Side-chain swaps in a nanobody against Veg protein

The target was Veg protein from Eubacteriales: MIGQNGLASIKANIENHVGEKVTLKSNGGRKKIVVNNGVIEKTYPSIFVVRLDSDTQRTVTYSYSDVLTKSVQIVFGA

The starting nanobody was: QVQLQESGGGLVQAGGSLRLSCAASGNTSILRDMGWYRQAPGKEREFVAAILWDGDTVYADSVKGRFTISRDNAKNTVYLQMNSLKPEDTAVYYCASSSLGYWGQGTQVTVSS

Structure prediction before any mutation:
């Protein structure tokens, strides 16, 4: 069962990569696929913030639950 | 296509309040998590608050307890109630579905001492 333990594991893993590069792929459905590359800047209880490589003046937020459900796919070190 | 339009910005004295609105139009059914971000002159854009599709809310430490994000799904509108404003809150405020790349044009908030 990956319920609360799975979410906690994802959260801990992302927290351990603050300051590191990531690639994130968001699936918005109906051909809305967004890929962002950046650095994990900060975490909050249910979301984390990524500063974009393409525009370091901008940040994007992702929820841990979206990573758990795979609506957002994350690759570290990219 | 989704369009986001902020409103409600302006000039306010420290300690005052403002309520920002973010009206969404177009194919709004694809919108899930919504948030507010701000950018002061010479600074990076920073996260302010988010409301997740399930209603959970998240706030940056600098605004927690003073700002409240809410959503009216019938109106496709997200709000940011800003209380106890400080000069440090001066910025252009943007609403966004940032993970999907949708951003408003921004509304200026200026807090004078």
């Amino acid at each position: 069962m990956i319920g609360q333990n799975g979410l906690a594991s994802i959260k801990a893993n992302i927290e351990n990569h603050v300051g590191e590069k990531v690639t994130l792929k968001s699936n918005g459905g109906r051909k809305k696929i967004v890929v962002n590359n950046g650095v994990i800047e900060k975490t909050y209880p249910s979301i984390f913030v990524v500063r974009l490589d393409s525009d370091t003046q901008r940040t994007v937020t992702y929820s841990y639950s979206d990573v758990l459900t795979k609506s957002v796919q994350i690759v570290f070190g990219a | 296509q989704v369009q986001l339009q902020e409103s409600g910005g302006g000039l306010v004295q420290a300690g005052g309040s403002l309520r920002l609105s973010c009206a969404a139009s177009g194919n709004t059914s694809i919108l899930r998590d919504m948030g507010w971000y701000r950018q002061a002159p010479g600074k990076e854009r920073e996260f302010v608050a988010a409301i997740l599709w399930d209603g959970d809310t998240v706030y940056a430490d600098s605004v927690k307890g003073r700002f409240t994000i809410s959503r009216d799904n019938a109106k496709n509108t997200v709000y940011l109630q800003m209380n106890s404003l400080k000069p440090e809150d001066t910025a252009v405020y943007y609403c966004a579905s940032s993970s999907l790349g949708y951003w408003g044009q921004g509304t200026q908030v200026t807090v004078s001492s």

All structures and outcomes described here came from model predictions, and none was measured in an experiment.

The first variant combined L52P and Y59A in CDR2 with S99E in CDR3, and it outperformed the starting design in silico. E99 kept the serine's contact with target Y62 and added packing and a backbone hydrogen bond at target S26. That longer reach may have outweighed its closeness to the like-charged target D66. P52 only grazed target I47 and S63, where leucine had packed, and position 59 stayed marginal. Elsewhere, binder A50 met target I47 and binder L100 met target G28, while binder D56 lost a hydrogen bond to target S46. All three swaps were kept.

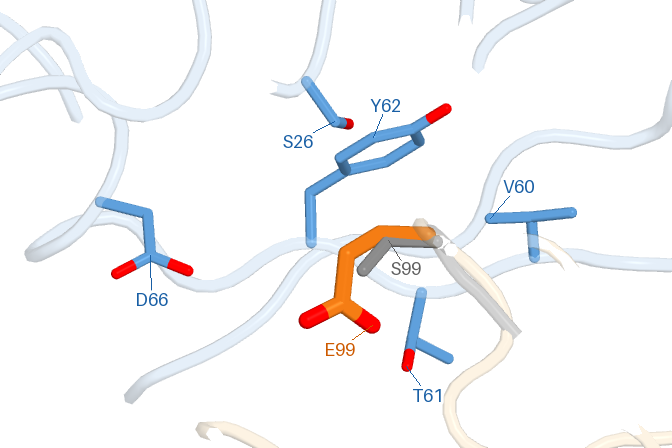
S99E beside target S26, Y62 and D66, with the old side chain gray, the new one orange and target residues blue. Throughout, dashed lines are the polar contacts of just the one model drawn; a bond that most other predictions lack is treated as absent in the text.

With I30Y in CDR1 and L100D and Y102E in CDR3, predicted binding was far weaker than for the best design so far. Binder L100 had rested against target G28 and K32, and binder Y102 against that same lysine. The variant could not be placed reliably, so its contacts were unknown. Two acids might seem suited to a lysine, but they offer little nonpolar surface for its long carbon chain.

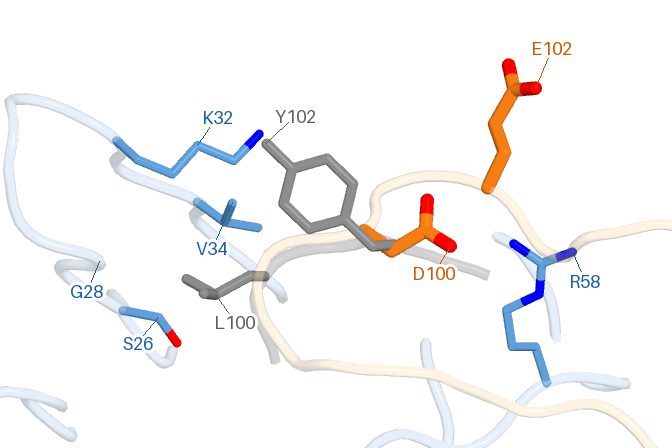
L100D and Y102E overlaid on the earlier design's pose, near target G28 and K32.

Pairing I30G in CDR1 with D54S in CDR2 was computed to be favorable. S54 made a backbone hydrogen bond to target S65, which the aspartate had only brushed. G30 contributed little directly, but binder N27 now packed against target R30, binder R32 against target D66 and binder L100 against target S26. Glycine may have let CDR1 settle closer. This variant became the best design so far.

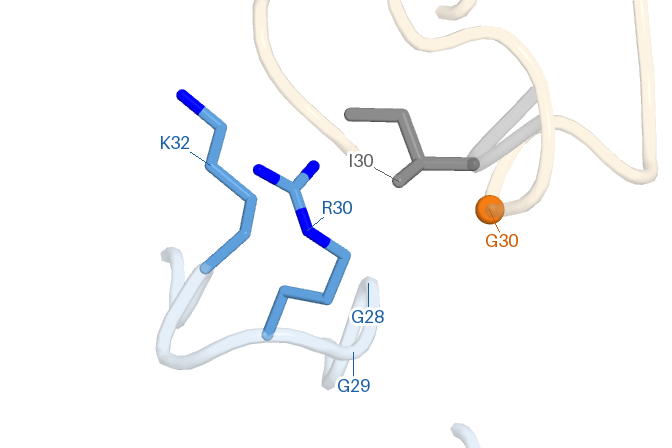
I30G with target G28, G29, R30 and K32.

R32F in CDR1, together with S54A and A59P in CDR2, came out far behind in the prediction. Binder R32 had formed a salt bridge with target D66 and a hydrogen bond to the backbone of target N27. Phenylalanine can supply neither, a plausible cause, although no dependable pose emerged and the proline could also have strained the backbone.

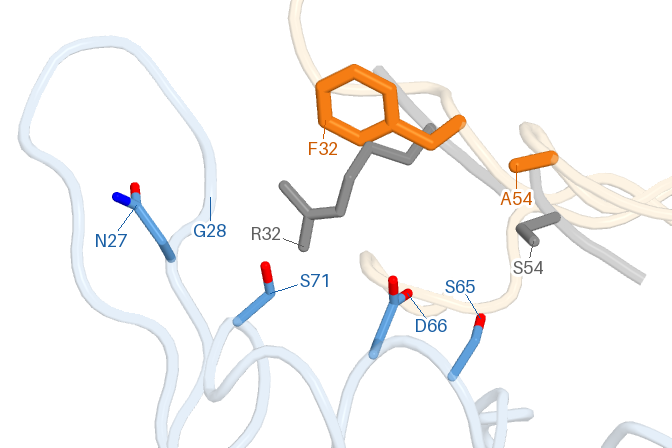
R32F and S54A near target N27, S65 and D66.

D56E in CDR2 and E99G in CDR3 were predicted to diminish binding greatly. Both positions kept their backbone hydrogen bonds, to target S46 and S26 respectively. Glycine, however, gave up the packing against target S26 and Y62, and binder R32 and S98 lost packing too. This suggested that backbone bonds could not make up for missing side-chain contact.

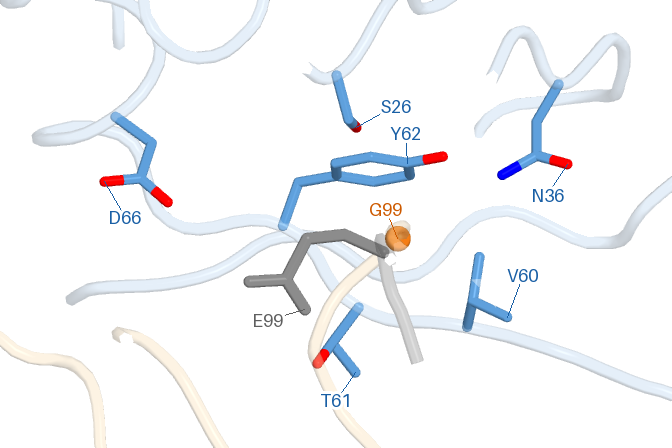
E99G among target S26, V60, Y62 and D66.

A variant with one swap in each CDR, G30H, V58T and S98F, underperformed badly in silico. Binder V58 had lain against target Y44 and I47, while binder S98 had touched target V60 and bonded to the backbone of target T61. The new arrangement was uncertain. Threonine may have been too polar for the hydrophobic patch, or phenylalanine too large beside the target strand.

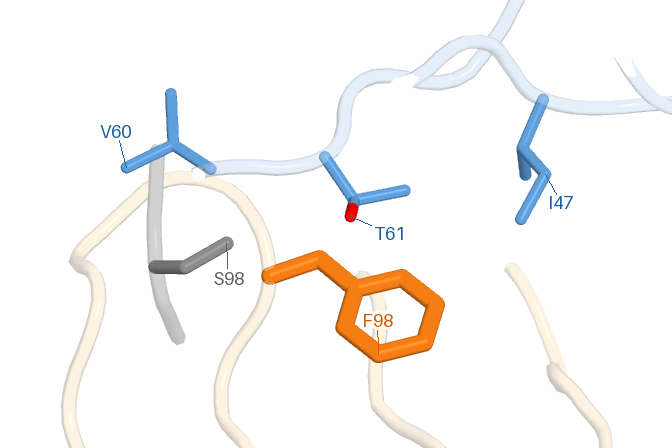
S98F with target I47, V60 and T61.

With G30T and R32N in CDR1 plus A50N in CDR2, predicted binding was much weaker. No trustworthy complex was obtained. Asparagine lacks the charge that arginine had offered target D66, and at binder position 50 it put a polar amide where alanine had met the nonpolar target I47. Either could have hurt.

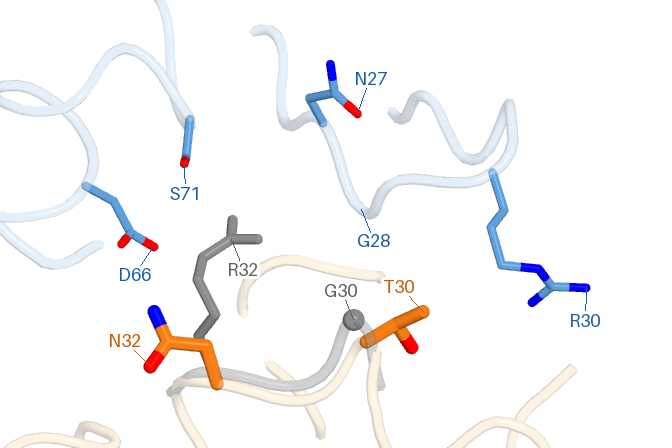
R32N and G30T superimposed on the earlier design's pose, near target N27, G28 and D66.

The pair G30S in CDR1 and Y102R in CDR3 was computed to be strongly unfavorable. Binder G30 had only skimmed target G28, whereas binder Y102 had leaned on target K32. Replacing that ring with a positive charge could have repelled the lysine, but the variant's placement was too uncertain to confirm this.

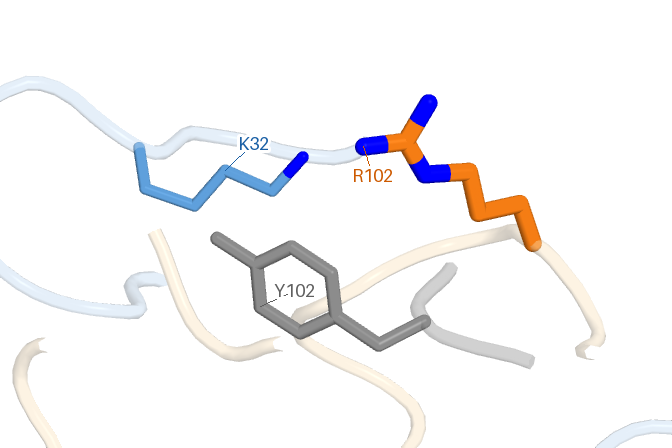
Y102R laid onto the earlier design's pose beside target K32.

G30N in CDR1 with L100A in CDR3 came out behind in the prediction. N30 gained packing against target G29, and A100 made a backbone hydrogen bond to target K32. However, the leucine's contacts with target S26 and G28 disappeared, as did the packing of binder E99 against target S26. The gains apparently did not cover these losses, and neither swap was kept.

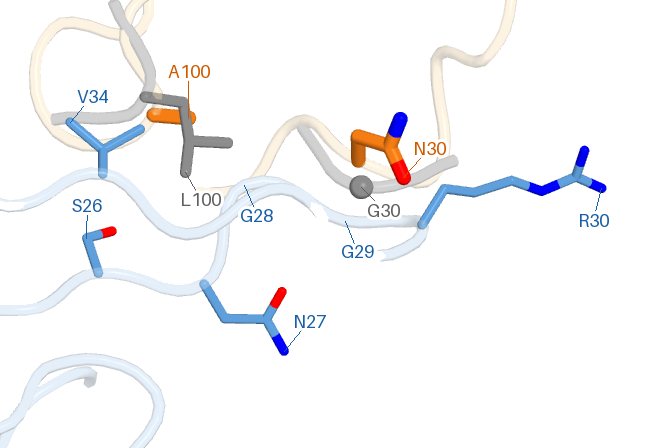
L100A and G30N near target S26, G28 and G29.

Combining N27E in CDR1 with L100H and Y102D in CDR3 was predicted to diminish binding sharply. The original residues had all packed along one stretch of the target, at R30, at S26 and G28, and at K32 respectively. The model found no convincing pose. Adding acids near this basic stretch seemed a poor exchange for the existing fit.

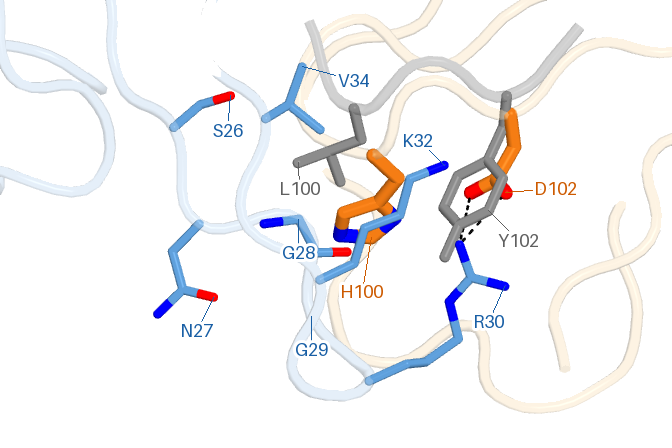
L100H and Y102D with target S26, G28, R30 and K32.

The next variant reversed two CDR2 swaps, through S54D and A59Y, and added E99G in CDR3. It fell far behind the best design so far in the prediction. Its contacts could not be read reliably, but it again removed the side chain that had rested on target S26 and Y62, and it may have disturbed the bond between binder S54 and target S65.

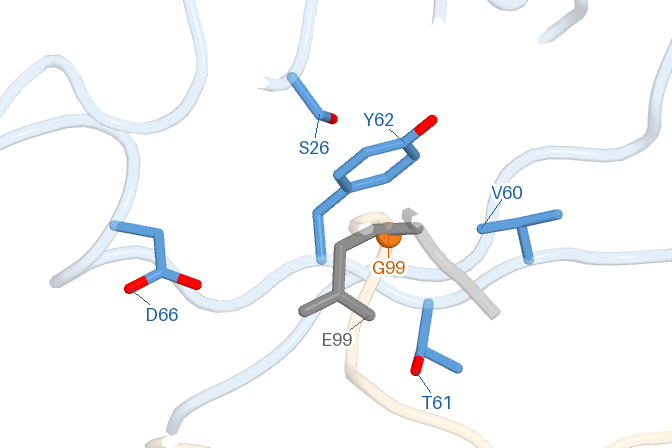
E99G beside target S26, T61, Y62 and D66.

Two neighboring CDR3 swaps, E99K and L100G, underperformed by a wide margin in silico. Lysine might have been expected to suit the nearby target D66 better than glutamate did, but glycine removed the side chain covering target S26 and G28. With no settled pose, the effect of the charge reversal could not be separated from that loss.

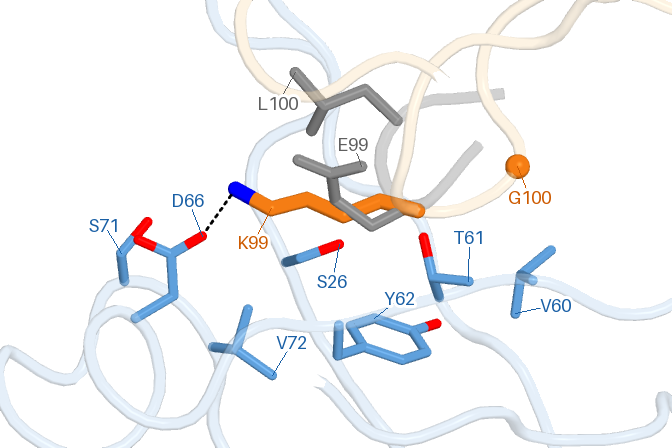
E99K and L100G near target S26, Y62 and D66.

When R32F in CDR1 was joined with L100G in CDR3, predicted binding was again far weaker. The variant lacked both the charge that had paired with target D66 and the leucine that had lain on target S26 and G28. Losing contacts from two loops at once may explain why it had no well-defined position on the target.

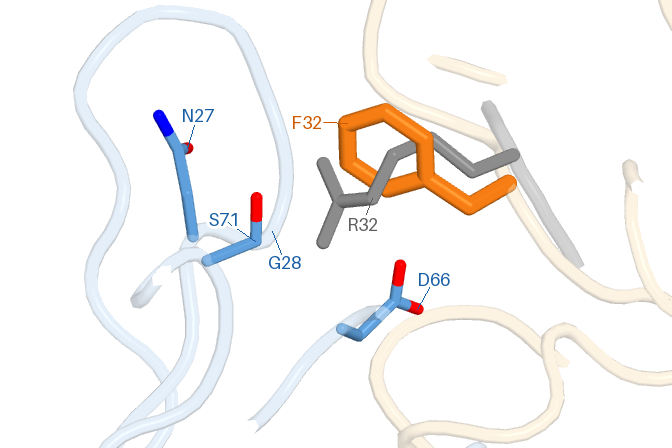
R32F with target N27, G28, D66 and S71.

E99N and Y102H, both in CDR3, were computed to be highly unfavorable. The new contacts were unresolved. Asparagine is shorter than glutamate and histidine smaller than tyrosine, so even these moderate changes may have cost packing against target S26, Y62 and K32.

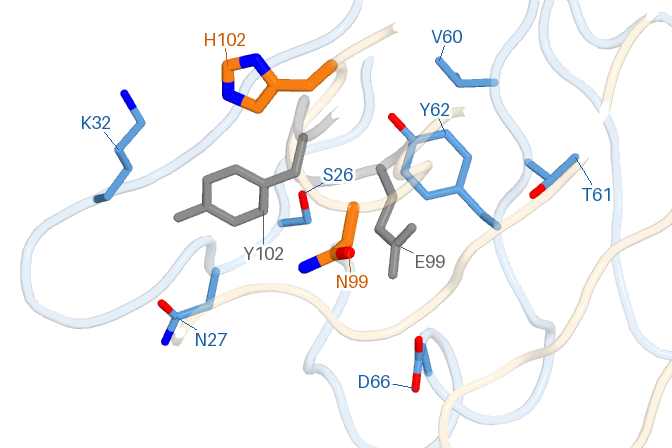
E99N and Y102H beside target S26, K32 and Y62.

D33S in CDR1 and P52W in CDR2 came out far behind in the prediction. Tryptophan packed against target I47, Y62 and S63, much more than proline had, and the framework gained contacts as well. But S33 lost the aspartate's hydrogen bond to target S63, and binder A50, D56 and L100 lost contacts with target I47, S46 and S26 respectively. The large ring may have made room for itself at the expense of the surrounding fit.

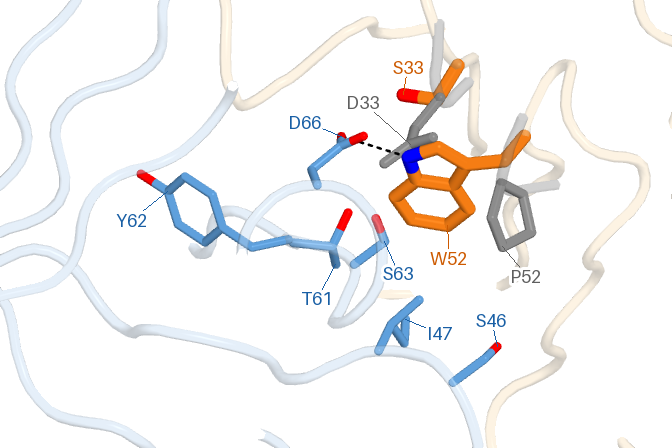
P52W and D33S among target S46, I47, Y62 and S63.

A variant carrying D33S, D56S and Y102L, one in each CDR, was predicted to diminish binding severely. S56 kept the backbone hydrogen bond to target S46, and L102 still lay against target K32. The clearest change was that S33 only grazed target S63, to which aspartate had bonded. The contacts did not fully explain so large a drop.

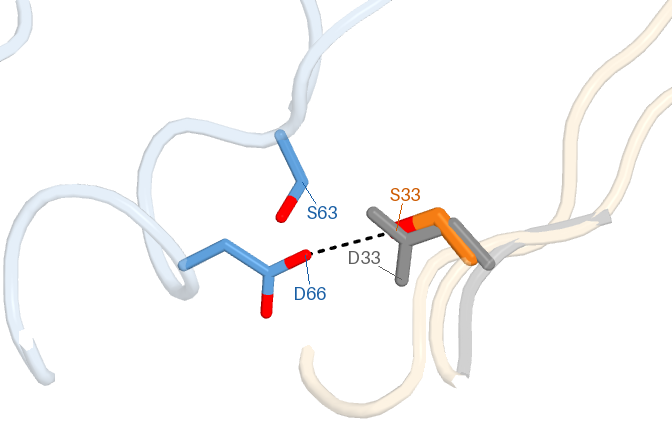
D33S with target S63 and D66.

R32K in CDR1, along with S98L and L100I in CDR3, underperformed heavily in silico. Its position on the target was too uncertain to show new contacts. Lysine kept the positive charge but may not have bridged target D66 and the backbone of target N27 as arginine had. Isoleucine branches closer to the backbone than leucine and could have fitted less well over target S26 and G28. At binder position 98, leucine put bulk in place of the small serine that had touched target V60 and bonded to target T61, so crowding was another possible cause.

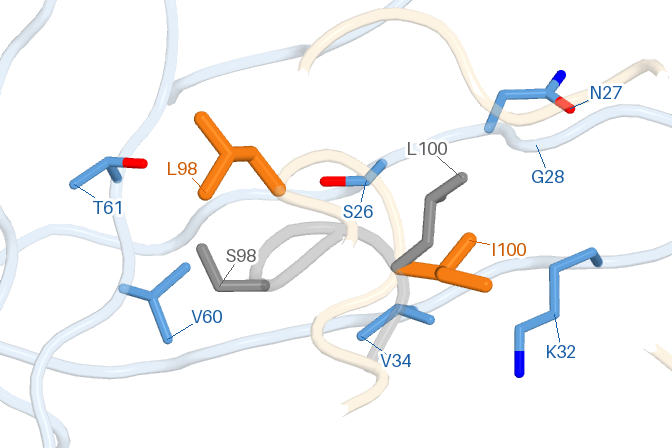
L100I and S98L overlaid on the earlier design's pose, near target S26, G28, V60 and T61.

D33N in CDR1, W53E in CDR2 and S98G in CDR3 were together predicted to boost binding. N33 exchanged the hydrogen bond to target S63 for bonds to both the backbone and side chain of target T61, and it removed a negative charge near target D66. G98 gave up the serine's bond to target T61 and most of its contact with target V60, against which binder Y37 now packed. The backbone bond of binder E99 moved from target S26 to target N36, and its packing against target S26 was lost. E53 replaced a tryptophan that had no stable contact and brought a new like charge near target D66, so better hydrogen bonding seemed a likelier explanation than charge relief. All three swaps were kept.

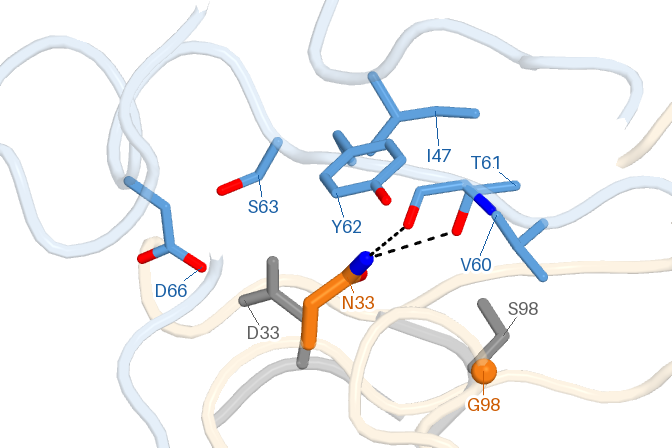
D33N and S98G among target V60, T61, S63 and D66.

That variant was the best overall. It carried I30G, D33N, L52P, W53E, D54S, Y59A, S98G and S99E, its interface was modelled with confidence, and its predicted binding was far stronger than that of the starting design.

Its sequence was: QVQLQESGGGLVQAGGSLRLSCAASGNTSGLRNMGWYRQAPGKEREFVAAIPESGDTVAADSVKGRFTISRDNAKNTVYLQMNSLKPEDTAVYYCASGELGYWGQGTQVTVSS

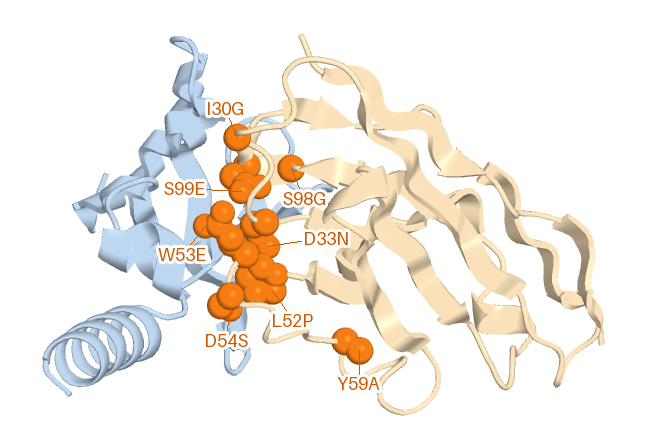
The whole final complex, with the target pale blue, the binder pale orange and the side chains that differ from the start as orange spheres.

For this target, the predictions favored a binder that used its framework as well as its loops. Nonpolar side chains at binder F47, A50, P52 and V58 covered the patch formed by target Y44 and I47, while binder N33 and Y37 offered hydrogen bonds to target T61. Around them, binder R32, E44 and D61 formed salt bridges with target D66, R51 and K42 respectively, binder R45 paired its backbone with that of target Q57, and binder N27 bonded to target R30. In CDR3, the favored pattern was a very small residue at 98, a glutamate at 99 lying along target Y62, a leucine at 100 over target S26 and G28, and a tyrosine at 102 against target K32.

The predictions went against variants with a bulky residue at binder position 98, tryptophan at 52, serine at 33 or a side chain restored at 30, and against those that replaced binder R32, E99, L100 or Y102. Because every variant held several swaps, these preferences remained inferences. Overall, the predictions favored preserving close packing and hydrogen bonds over trading them for a seemingly complementary charge.